The surface this nanobody covers on HslJ, a heat shock protein from Rhizobiaceae, consists of a largely hydrophobic loop near the start of the chain, a longer loop further along, and neighbouring parts of strands and a helix. All structures and outcomes here are computed, and no experiment backs them.

Target sequence: MKFFTAACAGVFLASAVSAADVPSALQGRWLAESIDGGGVIDRLQTTLEVSAEGGFFGNGGCNRYRGQLKFADKGVAFGPAAATRMACPPATMDQEMKFFRALGEVADFAYDAATRKLTLSDKAGKPLVVLARMDEPAQITITVPGAQSVERNQVAYRCGEETVIADYINAGAVSLVTLTRGDTFTVAANVLAASGAKYAGDALVWWVKGDDATLFDLTKGENDPGLTCAPDA

Starting nanobody: QVQLQESGGGLVQAGGSLRLSCAASAAIFRTYAMGWYRQAPGKERAAAAAAAEIVFGNAADSVKGRFTISRDNAKNTVYLQMNSLKPEDTAVYYCAAYDLFNDRVDYWGQGTQVTVSS

Here is the predicted structure of the unmutated complex.
Amino acid sequence: MKFFTAACAGVFLASAVSAADVPSALQGRWLAESIDGGGVIDRLQTTLEVSAEGGFFGNGGCNRYRGQLKFADKGVAFGPAAATRMACPPATMDQEMKFFRALGEVADFAYDAATRKLTLSDKAGKPLVVLARMDEPAQITITVPGAQSVERNQVAYRCGEETVIADYINAGAVSLVTLTRGDTFTVAANVLAASGAKYAGDALVWWVKGDDATLFDLTKGENDPGLTCAPDA
Amino acid sequence: QVQLQESGGGLVQAGGSLRLSCAASAAIFRTYAMGWYRQAPGKERAAAAAAAEIVFGNAADSVKGRFTISRDNAKNTVYLQMNSLKPEDTAVYYCAAYDLFNDRVDYWGQGTQVTVSS
Repeated sequence: MKFFTAACAGVFLASAVSAADVPSALQGRWLAESIDGGGVIDRLQTTLEVSAEGGFFGNGGCNRYRGQLKFADKGVAFGPAAATRMACPPATMDQEMKFFRALGEVADFAYDAATRKLTLSDKAGKPLVVLARMDEPAQITITVPGAQSVERNQVAYRCGEETVIADYINAGAVSLVTLTRGDTFTVAANVLAASGAKYAGDALVWWVKGDDATLFDLTKGENDPGLTCAPDA
Repeated sequence: QVQLQESGGGLVQAGGSLRLSCAASAAIFRTYAMGWYRQAPGKERAAAAAAAEIVFGNAADSVKGRFTISRDNAKNTVYLQMNSLKPEDTAVYYCAAYDLFNDRVDYWGQGTQVTVSS
């Protein structure tokens, strides 16, 4: 049960926790369209998400980042942001660097409801980043005829150095698992197996035997042994 | 298994300098944001990092301009350069790997003692 941990957001880079309300116009998921008056690389998503709790996070183009907003008596600022240190092609790194520099200079914002665009500006009012609102995550609702209840059980697995979150969903004869692997989300359905519980979805097979599971990526061919996964407690 | 290993702590006079090292596994070094936390005697570990790999802003005001984090990618190592040390900097210093997806520290080093004498 993890939905109460938001109060400690930004522990790694924690500044004083702000009690100020985050303006609703700033909250949500945003896709950068302009950085320092320049365009962005086609198909290279630079993203910003702002939560109601004042956290901000996303992908700068190559690296994930996270920090906490600061509120002052005359504006908003992006507090210190931690990031991963992956190497990407130079053009990708350039867009990311410009975006991070721009975020560090933000002093104010304006949301235009007619265009659904957010403009982040410096203290002189100069636009630094223009962003469009991203679509909300899709939802799927399935009504299972004859099922009396839905059972869900979530297990975190370590698969080598990777963490896979499996959420097992059972409703009558229907059995599904969702697999979350970093940014990747897969839905797999229980299928017939000689032993254990086997789930197939997209190009993945998730096969549970006892406490352990094996993750197969079918794009790697029939002889791939898969990743061995064990519960994380 | 030890995923982070600190070294370089010790006794130093006030006003002096010290450089700590943290060797990390390649996987951690590649996928986590790295930082240094400290725990003063009789106190809990500080909520904010003493230094962190940040892309803008400053990690902690109390050490602003005195502590600098850096990295050597060839050695999978991060460093904490501590200058103008004060007795109140006396603490155990921990290397940490911060999981930006889950917003928590996933790995801590063993800690290395830094003692600043007056």

Residues are numbered sequentially along each chain, without an antibody numbering scheme. Each mutant is made from the current lead, initially the starting nanobody, and compared with it. Replacements are always in the binder.

What does A33I do in CDR1, where the alanine grazes target F12, A82 and A83? Predicted affinity decreases sharply, and the replacement is dropped. No reliable binding pose emerges. A bulky, branched side chain probably cannot fit where a methyl group already reaches both target loops.

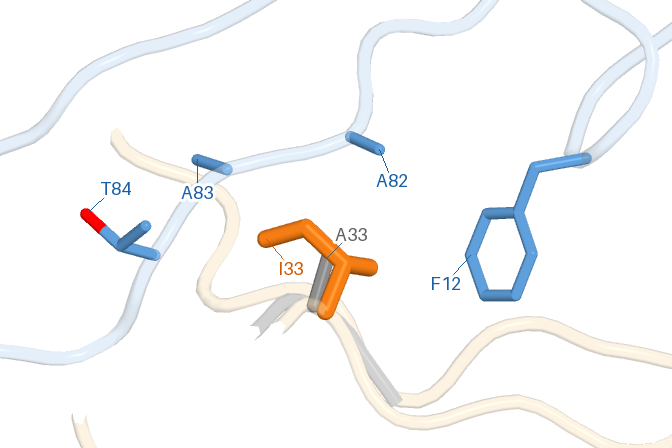
A33I overlaid on the lead's pose near target F12, A82, A83 and T84, with the old side chain gray, the new one orange and target residues blue. Dashes in these pictures mark polar contacts in a single prediction; the text counts only contacts that most of the models share.

How does G57S fare in CDR2, where the glycine lightly touches target P80? It causes a large decrease in predicted affinity, and glycine stays. The mutant has no dependable pose. Even a small side chain may crowd the target here, or the backbone may need glycine's flexibility.

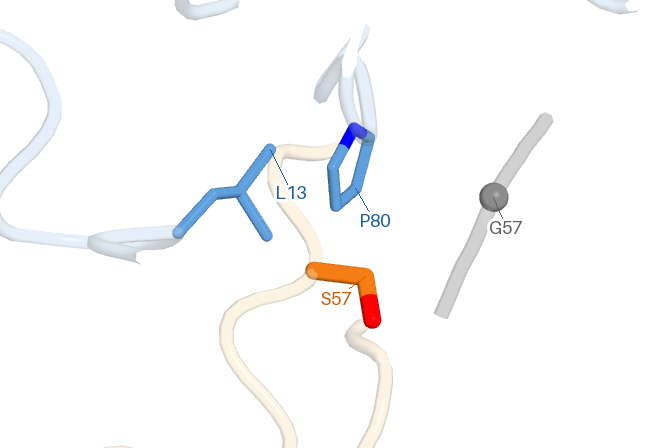
G57S overlaid on the lead's pose beside target L13 and P80.

What follows from T31N, at a CDR1 threonine that just brushes target T84? Predicted affinity increases greatly, and this mutant becomes the current lead. The asparagine also only brushes T84. Elsewhere, binder F101 gains a backbone hydrogen bond to target R66, while binder D103 loses its salt bridge to that arginine. These contacts do not explain so large a gain, which may arise indirectly through loop shape.

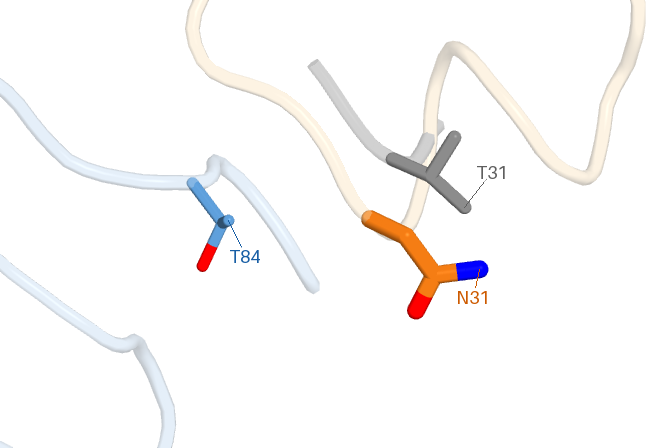
T31N beside target T84.

Consider CDR2 F56, which pairs its backbone with target A81 and sits among target F56, F78, A81, F100, L103 and G104: what does F56W do? Predicted affinity decreases, so phenylalanine is kept. Tryptophan reaches the same residues and hydrogen-bonds to the backbone of target F78 and G79, but the A81 pairing disappears and the pose shifts. Binder D103 regains its salt bridge, while binder A49, I54 and V55 lose packing against target F12, L13 and A83, respectively. The larger ring seems to fit this hydrophobic pocket only by displacing the binder.

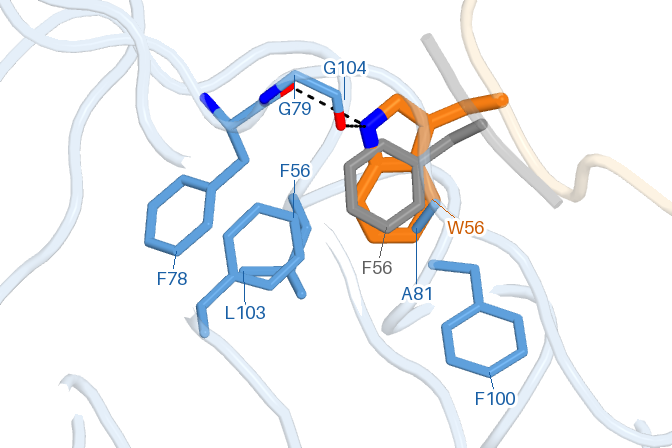
F56W among target F56, F78, G79, A81, F100, L103 and G104.

What happens with Y98G in CDR3, where the tyrosine rests against target F12? Predicted affinity decreases steeply, and the lead stands. No convincing pose is found. Glycine removes an aromatic partner for F12 and probably loosens CDR3 as well.

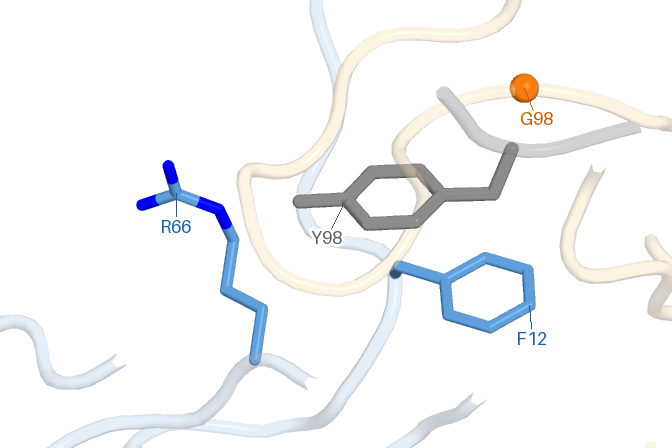
Y98G overlaid on the lead's pose near target F12 and R66.

How do I54L, L100V and F101D act together? In the current lead, CDR2 I54 contacts target L13, while CDR3 L100 lies against target R64, Y65, R66, A82, A83 and T84. Both L100 and F101 make backbone hydrogen bonds to R66. Predicted affinity increases, and all three replacements carry forward.

Leucine 54 now reaches target P80, A81 and A82 as well as L13. The smaller V100 gives up A82 and T84, and D101 packs against R64 and forms a salt bridge with it. Both backbone bonds to R66 survive. Binder A48 and Y98 gain contact with target L13 and A82, respectively, while binder A33 loses packing against A83. Broader hydrophobic contact and an acid beside an arginine are both plausible reasons, but no single replacement can be credited.

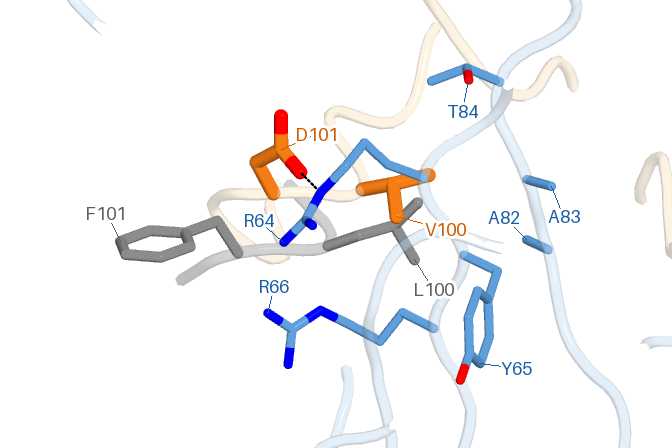
L100V and F101D against target R64, Y65, R66, A82, A83 and T84.

What comes of reversing a CDR3 charge with R104E, where the arginine skims target V11? Predicted affinity is essentially unchanged, and the replacement is not adopted. The glutamate makes no lasting target contact, suggesting that this position lies too far out for its charge to matter much.

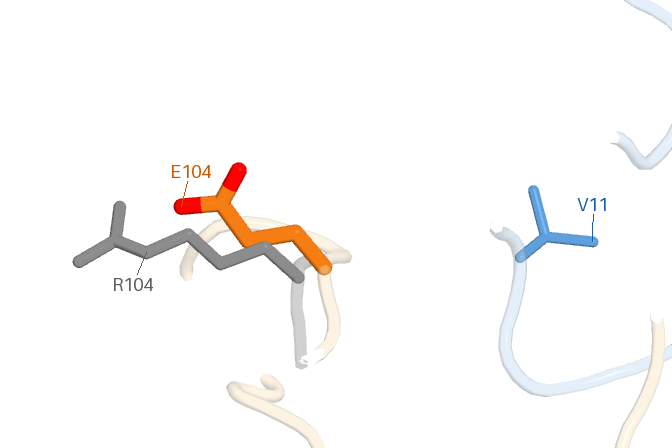
R104E near target V11.

What is the effect of A52L, at a CDR2 alanine lying against target F12? Predicted affinity holds about level, and alanine remains. Leucine contacts target A82 instead. In the framework, Y37 loses its hydrogen bond to the target V11 backbone, and A48 and A49 lose packing against L13 and F12. The new contact may offset these losses.

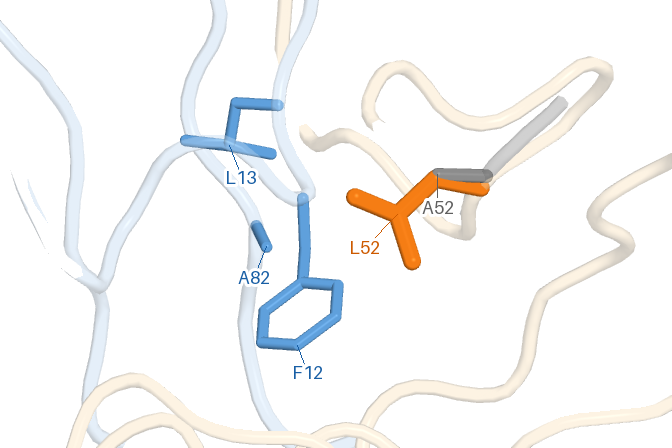
A52L near target F12, L13 and A82.

How does the design respond to R30N, where the CDR1 arginine faintly touches target T84, R85 and M86? There is no clear change in predicted affinity, so the lead is retained. Asparagine grazes only M86, and binder L54 and D101 lose packing against target P80 and R64, respectively. Removing a positive charge near R85 brings no net benefit, perhaps because the two arginines hardly meet.

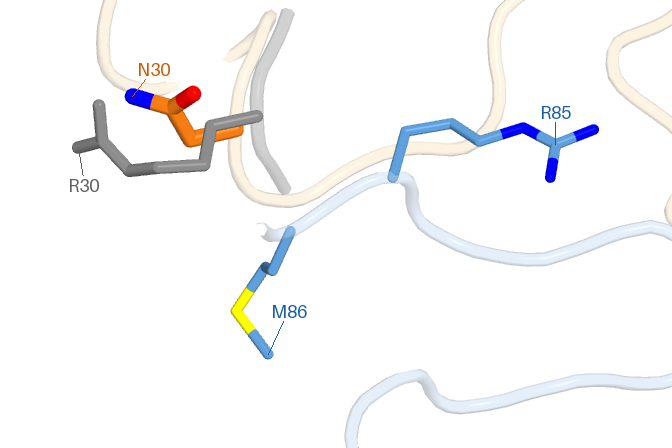
R30N beside target R85 and M86.

What about E53D, which shortens a CDR2 acid that leans on target R85? Predicted affinity stays about the same, and glutamate is kept. Aspartate forms a salt bridge with R85. Such a pairing may add little once the cost of stripping water from both charges is paid.

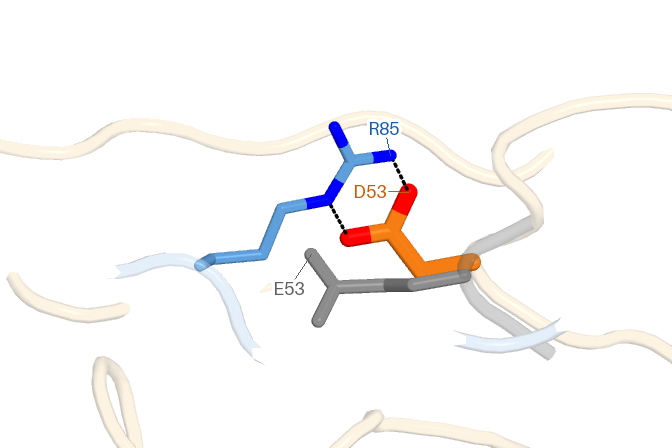
E53D beside target R85.

And R30L, which puts a hydrophobic residue in place of the arginine skirting target T84, R85 and M86? The lead stays, with predicted affinity again about equal. Leucine makes the same glancing contacts. Since charged, polar and hydrophobic residues fare alike, position 30 appears peripheral.

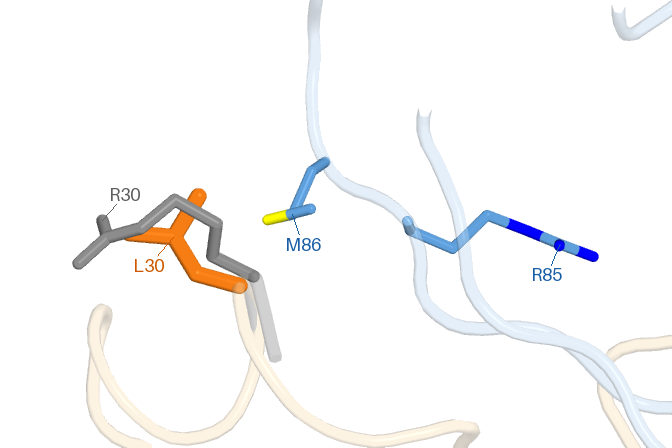
R30L beside target R85 and M86.

What results from combining G35D, G57V and Y98F? Binder G35 grazes target F12, G57 grazes P80, and Y98 lies against V11, F12 and A82. A large decrease in predicted affinity follows, and none is kept. The mutant yields no trustworthy pose. Valine at 57 is suspect, given the result with serine, and aspartate would put a charge beside hydrophobic F12. The cost of removing the tyrosine hydroxyl cannot be separated from these effects.

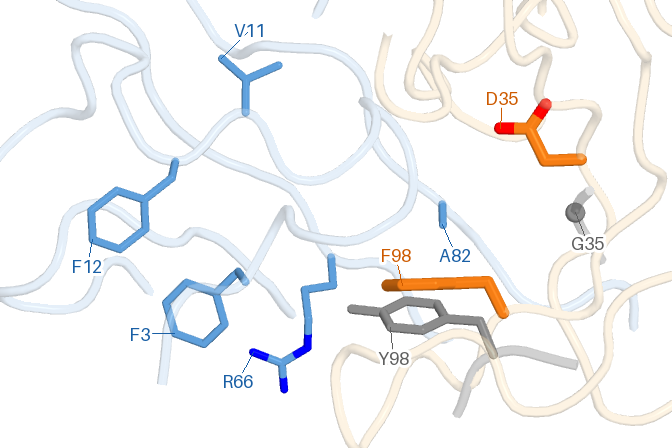
Y98F and G35D near target F3, V11, F12, R66 and A82.

How does the set M34Q, E53P and F56Y perform? Binder M34 brushes target F12, E53 leans on R85, and F56 fills the hydrophobic pocket while pairing with the A81 backbone. Predicted affinity decreases heavily, and the set is discarded. The binder adopts a different pose, in which Q34 hydrogen-bonds to target R85, P53 has no stable contact, and Y56 lies outside the pocket against A82. The pocket may disfavor a hydroxyl, or proline may distort CDR2, but neither effect is isolated.

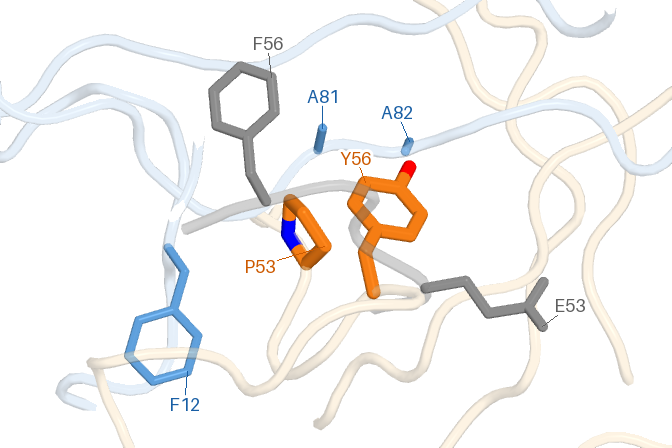
F56Y and E53P near target F12, A81 and A82, with the old binder overlaid on the new pose.

What do Y32R, Y98K and R104K do as a group? Binder Y32 lightly touches target A83, T84 and R85, Y98 rests on V11, F12 and A82, and R104 skims V11. Predicted affinity decreases markedly, leaving the lead in place. The pose shifts, R32 keeps the same light contacts, and neither lysine holds onto the target. Binder Y37 loses its V11 hydrogen bond and F12 packing, and A48 loses L13. Loss of the ring at 98 is a likely contributor, consistent with Y98G, although R32 also brings a positive charge near target R85.

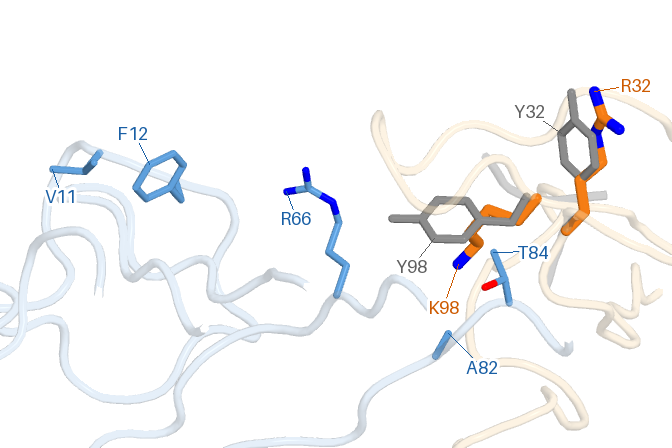
Y98K and Y32R near target V11, F12, R66, A82 and T84.

The best design overall carries T31N, I54L, L100V and F101D. Its modelled interface is confident, and its predicted affinity is far above that of the starting nanobody.

Final nanobody: QVQLQESGGGLVQAGGSLRLSCAASAAIFRNYAMGWYRQAPGKERAAAAAAAELVFGNAADSVKGRFTISRDNAKNTVYLQMNSLKPEDTAVYYCAAYDVDNDRVDYWGQGTQVTVSS

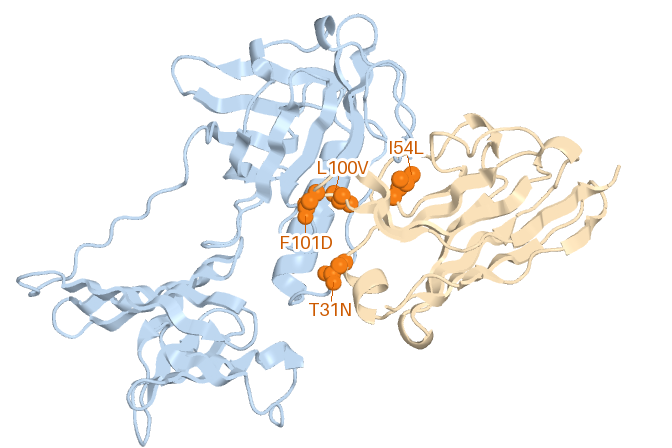
The final complex, with the target pale blue, the binder pale orange and side chains that differ from the start shown as orange spheres.

The predictions favor a binder that meets this target in three places. In the pocket around target F78, F100 and L103, they favor phenylalanine at binder position 56, with the backbones of 55 and 56 bonded to target A81. Along target V11 to A14, they favor an aromatic ring at 98, supported by framework Y37, A48 and A49. At target R64 and R66, they favor backbone hydrogen bonds from 100 and 101, with V100 and an acidic D101 preferred as a set with hydrophobic L54. Asparagine is favored over threonine at 31, for reasons the contacts leave open.

Binder positions 30, 52, 53 and 104 tolerate the single replacements tried, without a predicted gain. The changes to avoid are bulk at 33, a side chain at 57, a larger ring at 56 and loss of the ring at 98.